# Minibinder substitutions against a bacterial mobilization protein

Target, a bacterial mobilization protein: MAALDERIKAQEEKLKQLKALKQKQEAQKRAAEAKRTRTEDTRRKVLIGAMMLEHMAKNDATKESVMGKLNAFLTRADDRALFDLPPASQAGQTGG

Starting binder, 68 residues: EDDIEEFLKKQFGFSGEDIDEFFEIVEDIVDEYSIKIDAENKEDFRRLAVIIFLLGALFLKLQEEQES

Predicted starting complex, target first:
Amino acid sequence: MAALDERIKAQEEKLKQLKALKQKQEAQKRAAEAKRTRTEDTRRKVLIGAMMLEHMAKNDATKESVMGKLNAFLTRADDRALFDLPPASQAGQTGG
Amino acid sequence: EDDIEEFLKKQFGFSGEDIDEFFEIVEDIVDEYSIKIDAENKEDFRRLAVIIFLLGALFLKLQEEQES
């Protein structure tokens, strides 16, 4: 009777360990997939942005077009400051 | 660094690991495509990297709006 209880307990511990291992492997797989997706998204945006920045440097009309879209799109002062745009409160008054 | 990291966290939900990976991606692309980066120090480079990323993000958002 005591030997049977100990065998049951041992099997329960093995199952617990297997469940923990499975959860760890599934978490690792999800983390790897999420990282790959983030890396691809980030790389895509950086590639596009680098191409746009290079075009803006070579063509004043392109620069004006992109800056106009940024001025209409960006609302946060922190974002606008990165592109040398005035804060939205001032831009809203003038660009309206 | 705090301003730039806070910006990425607030605007794009980056974790600390995402931020490190982000700058590595930018460095890798700059090297691969021989992009001229006029940065005097690490902080200037980080600011330019964010500018580049925002331009790409803007382009994609504008494409989504046109396709909708």
């Amino acid at each position: 009777m005591a030997a049977l209880d100990e065998r049951i307990k041992a099997q329960e511990e093995k199952l617990k360990q297997l469940k923990a291992l499975k959860q760890k492997q599934e978490a690792q797989k999800r983390a790897a997939e999420a990282k790959r997706t983030r890396t691809e998204d980030t790389r895509r945006k950086v590639l596009i942005g680098a191409m746009m920045l290079e075009h803006m440097a070579k063509n004043d009309a392109t620069k004006e077009s992109v800056m106009g879209k940024l001025n209409a799109f960006l609302t946060r002062a922190d974002d606008r400051a990165l592109f040398d745009l005035p804060p939205a409160s001032q831009a809203g008054q003038t660009g309206g | 660094e705090d301003d730039i990291e806070e910006f990425l966290k607030k605007q794009f939900g980056f974790s600390g690991e995402d931020i490190d990976e982000f700058f590595e991606i930018v460095e890798d692309i700059v090297d691969e495509y021989s992009i001229k980066i006029d940065a005097e120090n690490k902080e200037d480079f980080r600011r330019l990297a964010v500018i580049i990323f925002l331009l790409g993000a803007l382009f994609l958002k504008l494409q989504e709006e046109q396709e909708s």

The site is mostly helical, with a basic stretch from Lys35 to Lys45 followed by hydrophobic surface. The binder's second helix lies along target Arg38 to Leu47, its third covers much of the hydrophobic surface, and its first reaches Arg76, Asp79 and Leu82.

All structures and binding effects here are computed, and none is measured. Each step modifies the best design so far, called the parent.

## 1. I4Y, F7I, Q11S and L60E

This set vs. the parent: a large advantage to the variant in predicted binding. Binder Glu60 keeps the leucine's contacts with target Lys45 and Ile48 and adds salt bridges to Arg44 and Lys45. In the first helix, Tyr4 reaches target Leu82, Ile7 adds Asp78, and Ser11 hydrogen-bonds to Asp79. Charge pairing plausibly helps, but no substitution is tested alone. All four are carried forward.

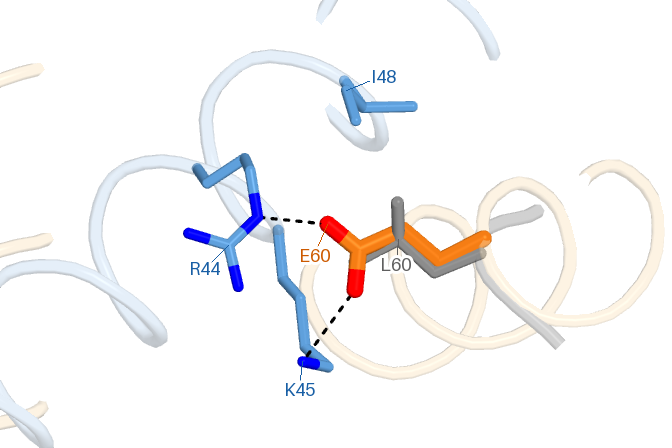
L60E beside target Arg44, Lys45 and Ile48, with the old side chain gray, the new one orange and target residues blue. Dashes in these pictures mark polar contacts in a single prediction; a bond that most other predictions lack is treated as absent in the text.

## 2. K61L

Adding K61L is expected to make binding much weaker. Both side chains rest against target Phe73, while binder Leu55 loses target Leu70 and Phe53 gains Val46. This third-helix position may need a polar tip, though the contacts hardly explain so large a drop. The parent stays.

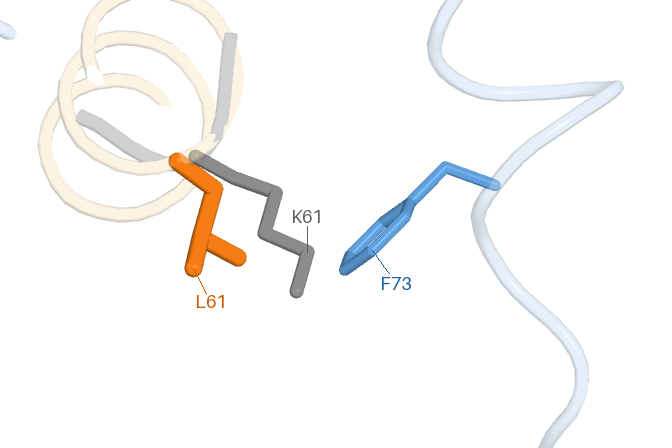
K61L with target Phe73.

## 3. E1T, E21N, F22I and I35V

Next to the parent, this variant is predicted to bind worse. Binder Asn21, Ile22 and Val35 keep their predecessors' partners, target Thr39, Thr42 and Ala50 respectively, and Thr1 makes no steady contact. Binder Glu17 gains a salt bridge to target Lys35, but Leu55 loses Met56. No single cause stands out, and the set is dropped.

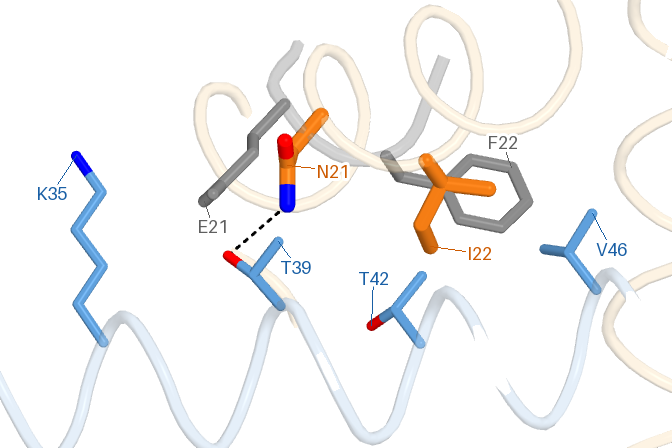
E21N and F22I with target Lys35, Thr39, Thr42 and Val46.

## 4. L62D

The L62D variant probably binds about as well as the parent, by prediction. Late in the third helix, nonpolar contact with target Lys69 becomes a salt bridge. Lysine offers both a hydrocarbon stem and a charged tip, so the exchange may be even. Leu62 stays.

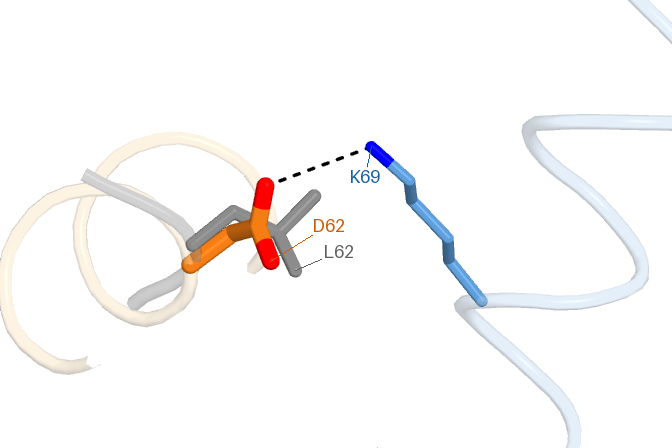
L62D with target Lys69.

## 5. L62F

L62F vs. the parent: advantage to the parent in predicted binding. The ring only grazes target Lys69 and Phe73, and binder Leu55 loses target Phe83. Phenylalanine seems to fit less well than leucine, without aspartate's compensating charge, and is not kept.

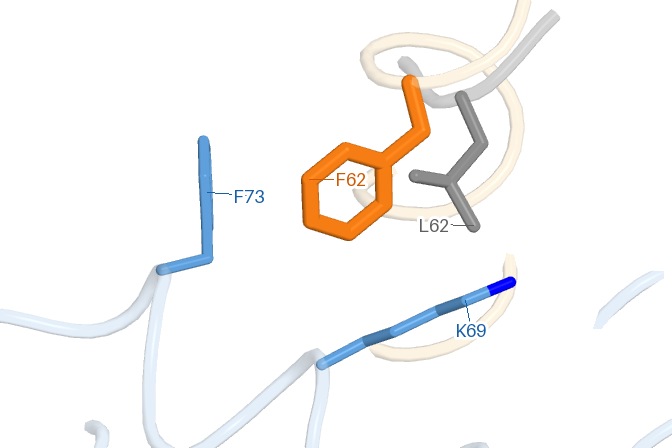
L62F with target Lys69 and Phe73.

## 6. K61E

Adding K61E should leave predicted binding about the same. Binder Glu61 still lies against target Phe73, which Ala57 now also touches. Since either charge serves and leucine does not, polarity appears to matter more than sign. Lys61 stays.

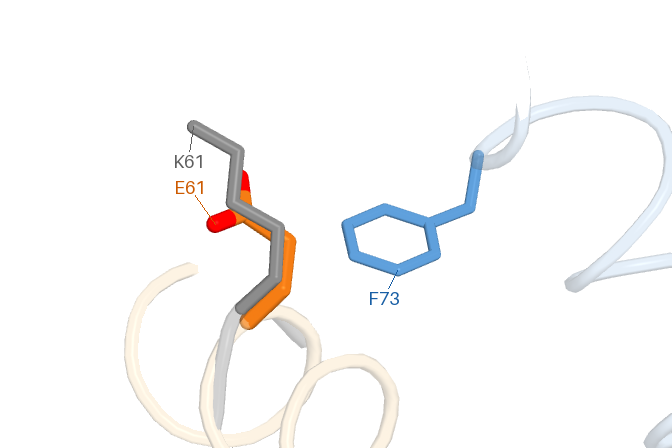
K61E with target Phe73.

## 7. L54T

Next to the parent, the L54T variant is predicted to bind better. Both residues contact target Phe83 from the third helix, so the contacts leave the gain unexplained. A smaller, partly polar side chain may fit this spot more easily. The variant becomes the parent.

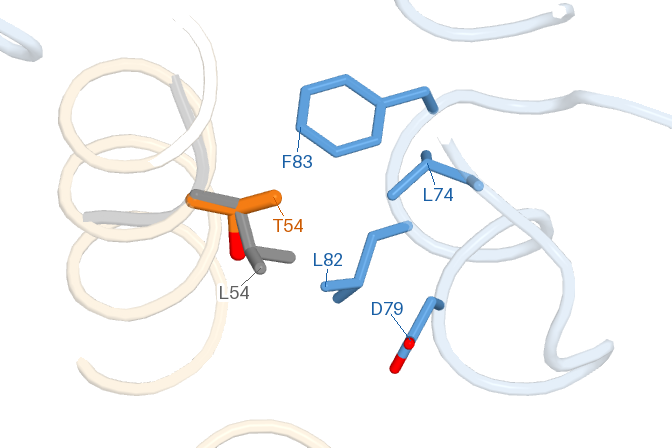
L54T with target Leu74, Asp79, Leu82 and Phe83.

## 8. D3V

The D3V variant is expected to bind about equally well. Binder Asp3, in the first helix, has no steady partner, whereas valine touches target Asp78. A nonpolar group probably gains little beside a carboxylate. The parent is unchanged.

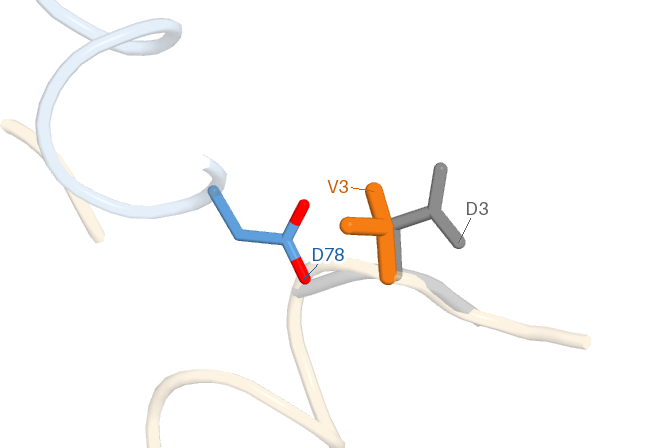
D3V with target Asp78.

## 9. R47L, L55N, A57K and F59W

This set vs. the parent: a large advantage to the parent in predicted binding. Binder Leu55 sits among target Met52, Leu53, Met56, Leu70 and Phe83, while Asn55 reaches only Gly49 and Met52. Binder Leu47 and Trp59 keep the old contacts, Lys57 adds target Phe73, and Glu60 loses its salt bridge to Arg44. A polar amide in a hydrophobic pocket is a likely cost, though it is not isolated. None is kept.

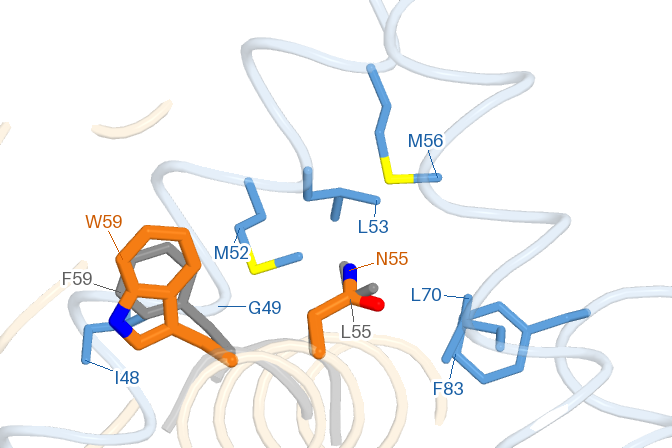
L55N and F59W with target Ile48, Gly49, Met52, Leu53, Met56, Leu70 and Phe83.

## 10. K10E, E21D, V26A and F53Y

Adding these substitutions should make little difference to predicted binding. Binder Glu10 removes a like-charge pairing with target Arg76, and Asp21 trades a hydrogen bond to Thr39 for a salt bridge to Lys35. Binder Ala26 loses target Val46, Tyr53 keeps Thr42 and Lys45, and Glu60 comes near the like-charged Asp41. Gains and losses may cancel, and the parent stays.

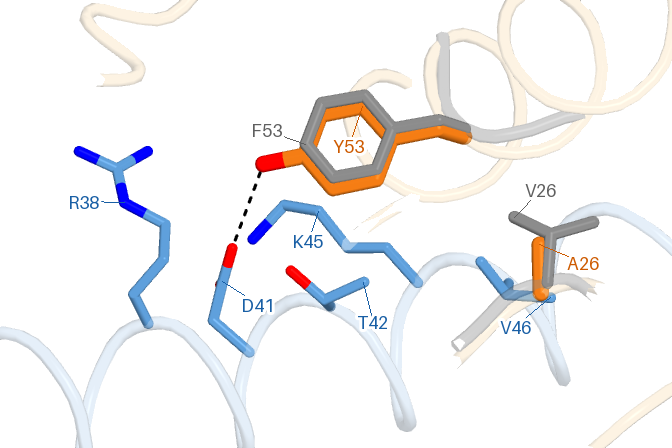
F53Y and V26A with target Arg38, Asp41, Thr42, Lys45 and Val46.

## 11. L55F

Next to the parent, the L55F variant is predicted to bind worse. The ring keeps leucine's partners and also reaches target Val66 and Met67. Wider contact need not mean better fit, and the bulkier group may crowd the pocket. Leu55 is retained.

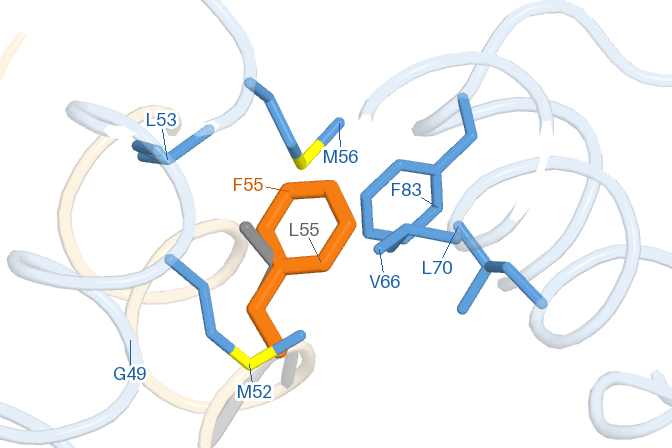
L55F with target Gly49, Met52, Leu53, Met56, Val66, Leu70 and Phe83.

## 12. L55A

The L55A variant binds much worse, according to the prediction. Alanine still touches target Leu53 and Phe83 but loses Met52, Met56 and Leu70, probably leaving a cavity. Together with the phenylalanine and asparagine variants, this suggests a leucine-sized hydrophobic pocket. The parent stays.

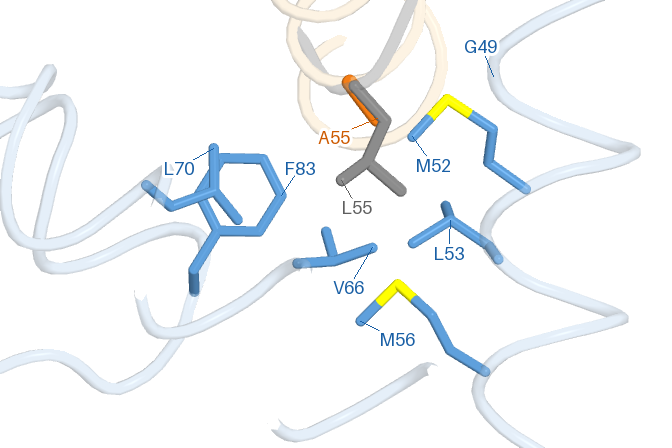
L55A with target Gly49, Met52, Leu53, Met56, Val66, Leu70 and Phe83.

## 13. E17D

E17D vs. the parent: a tie in predicted binding. Neither acid holds a steady target contact from this second-helix position, so shortening it probably leaves the interface alone. Glu17 stays.

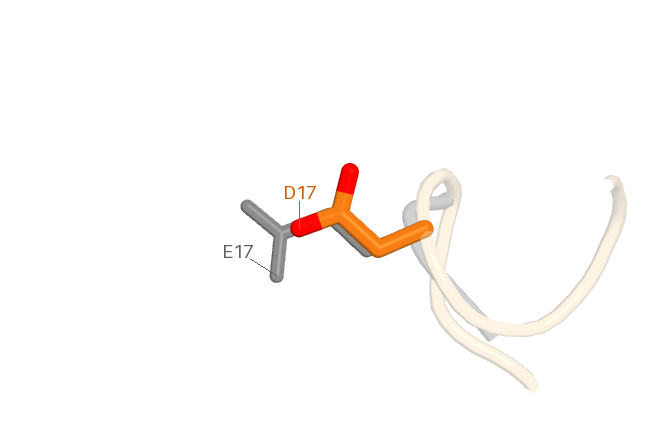
E17D, with no target residue close enough to be drawn.

## 14. I35L

Adding I35L is expected to leave binding much as it is. Both isomers merely brush target Ala50 from a binder loop, where their branching seems to matter little. Ile35 stays.

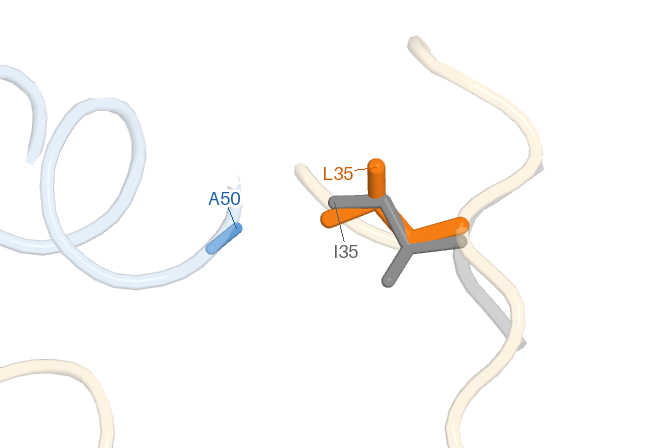
I35L with target Ala50.

## 15. S11D, D18S, I29M and F53S

Next to the parent, this variant is predicted to bind far worse. It has no reliable modelled placement, so its contacts are unknown. In the parent, binder Ser11 hydrogen-bonds to target Arg76 and Asp79, and Asp18 pairs with Arg38. Binder Ile29 meets target Arg43, Val46 and Leu47, and Phe53 covers Thr42 and Lys45. Losing a charge pair and an aromatic ring could both hurt, but the effects cannot be separated. The set is dropped.

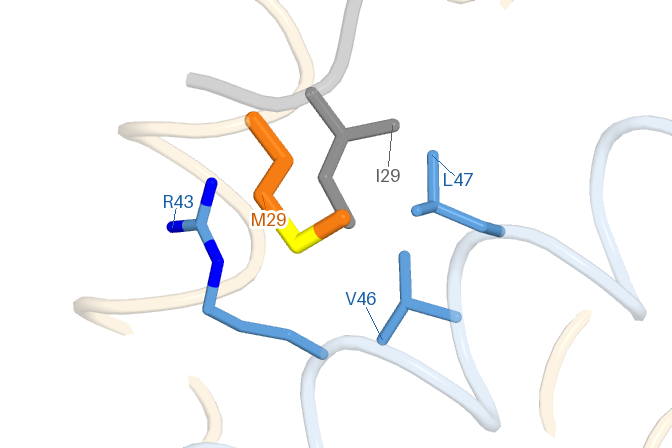
I29M with target Arg43, Val46 and Leu47.

## 16. F53Y

The F53Y variant probably binds about equally well, by prediction. Tested alone, tyrosine again lies against target Thr42 and Lys45. The shared ring appears to provide the contact, with little added by the hydroxyl. Phe53 stays.

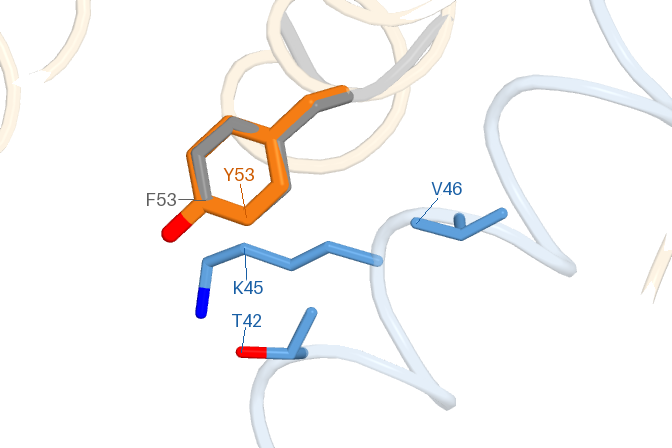
F53Y with target Thr42, Lys45 and Val46.

## 17. S11M, I29W, V50F and F53W

This set vs. the parent: a large advantage to the parent in predicted binding. The variant cannot be placed on the target with confidence. Every side chain grows, including binder Val50, which only skims target Leu82 in the parent, and methionine lacks Ser11's hydrogen-bonding hydroxyl. Crowding is plausible, but no substitution can be singled out, and none is kept.

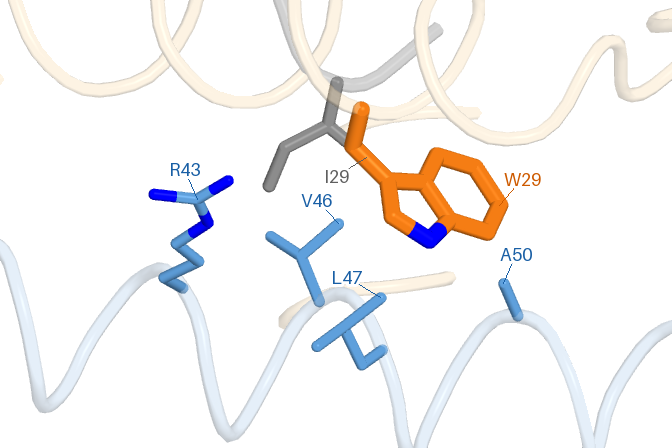
I29W with target Arg43, Val46, Leu47 and Ala50.

## The resulting design

The best design carries I4Y, F7I, Q11S, L54T and L60E. It has a confidently modelled interface and is predicted to bind far better than the start.

Final binder: EDDYEEILKKSFGFSGEDIDEFFEIVEDIVDEYSIKIDAENKEDFRRLAVIIFTLGALFEKLQEEQES

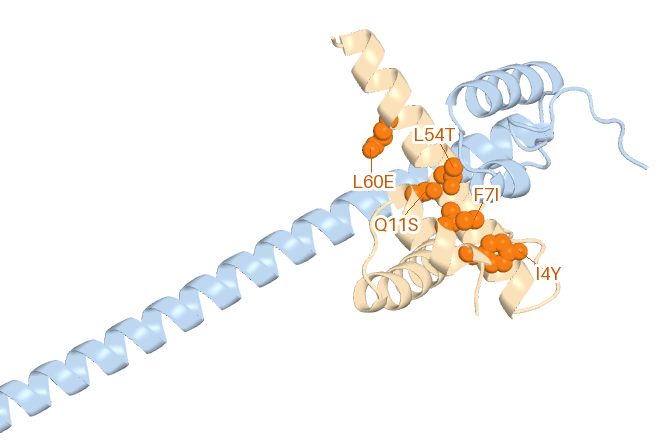
The final complex, with the target pale blue, the binder pale orange and side chains that differ from the start as orange spheres.

## What this target wants

The predictions favor a closely fitted hydrophobic core on the binder's third helix. Leucine is the preferred residue at 55, amid target Met52, Leu53, Met56, Leu70 and Phe83, and threonine is favored over leucine at 54. Binder Ile51, Ile52, Leu58 and Phe59 extend this core, with Ile25 and Ile29 alongside, though none is tested alone. Position 53 accepts phenylalanine or tyrosine.

Around the core, the favored design sets acids against the target's basic stretch: binder Asp18 with Arg38, Glu32 with Arg43, and Glu60 with Arg44 and Lys45. Binder Ser11 hydrogen-bonds to target Arg76 and Asp79, while Tyr4 and Ile7 cover Leu82; these three and Glu60 are supported only as a group. Position 61 takes lysine or glutamate, and 62 takes leucine or aspartate.

The predictions argue against alanine or phenylalanine at 55, leucine at 61, phenylalanine at 62, and the combined changes that alter 11, 29 and 53 together. An extra contact or salt bridge does not by itself improve predicted binding.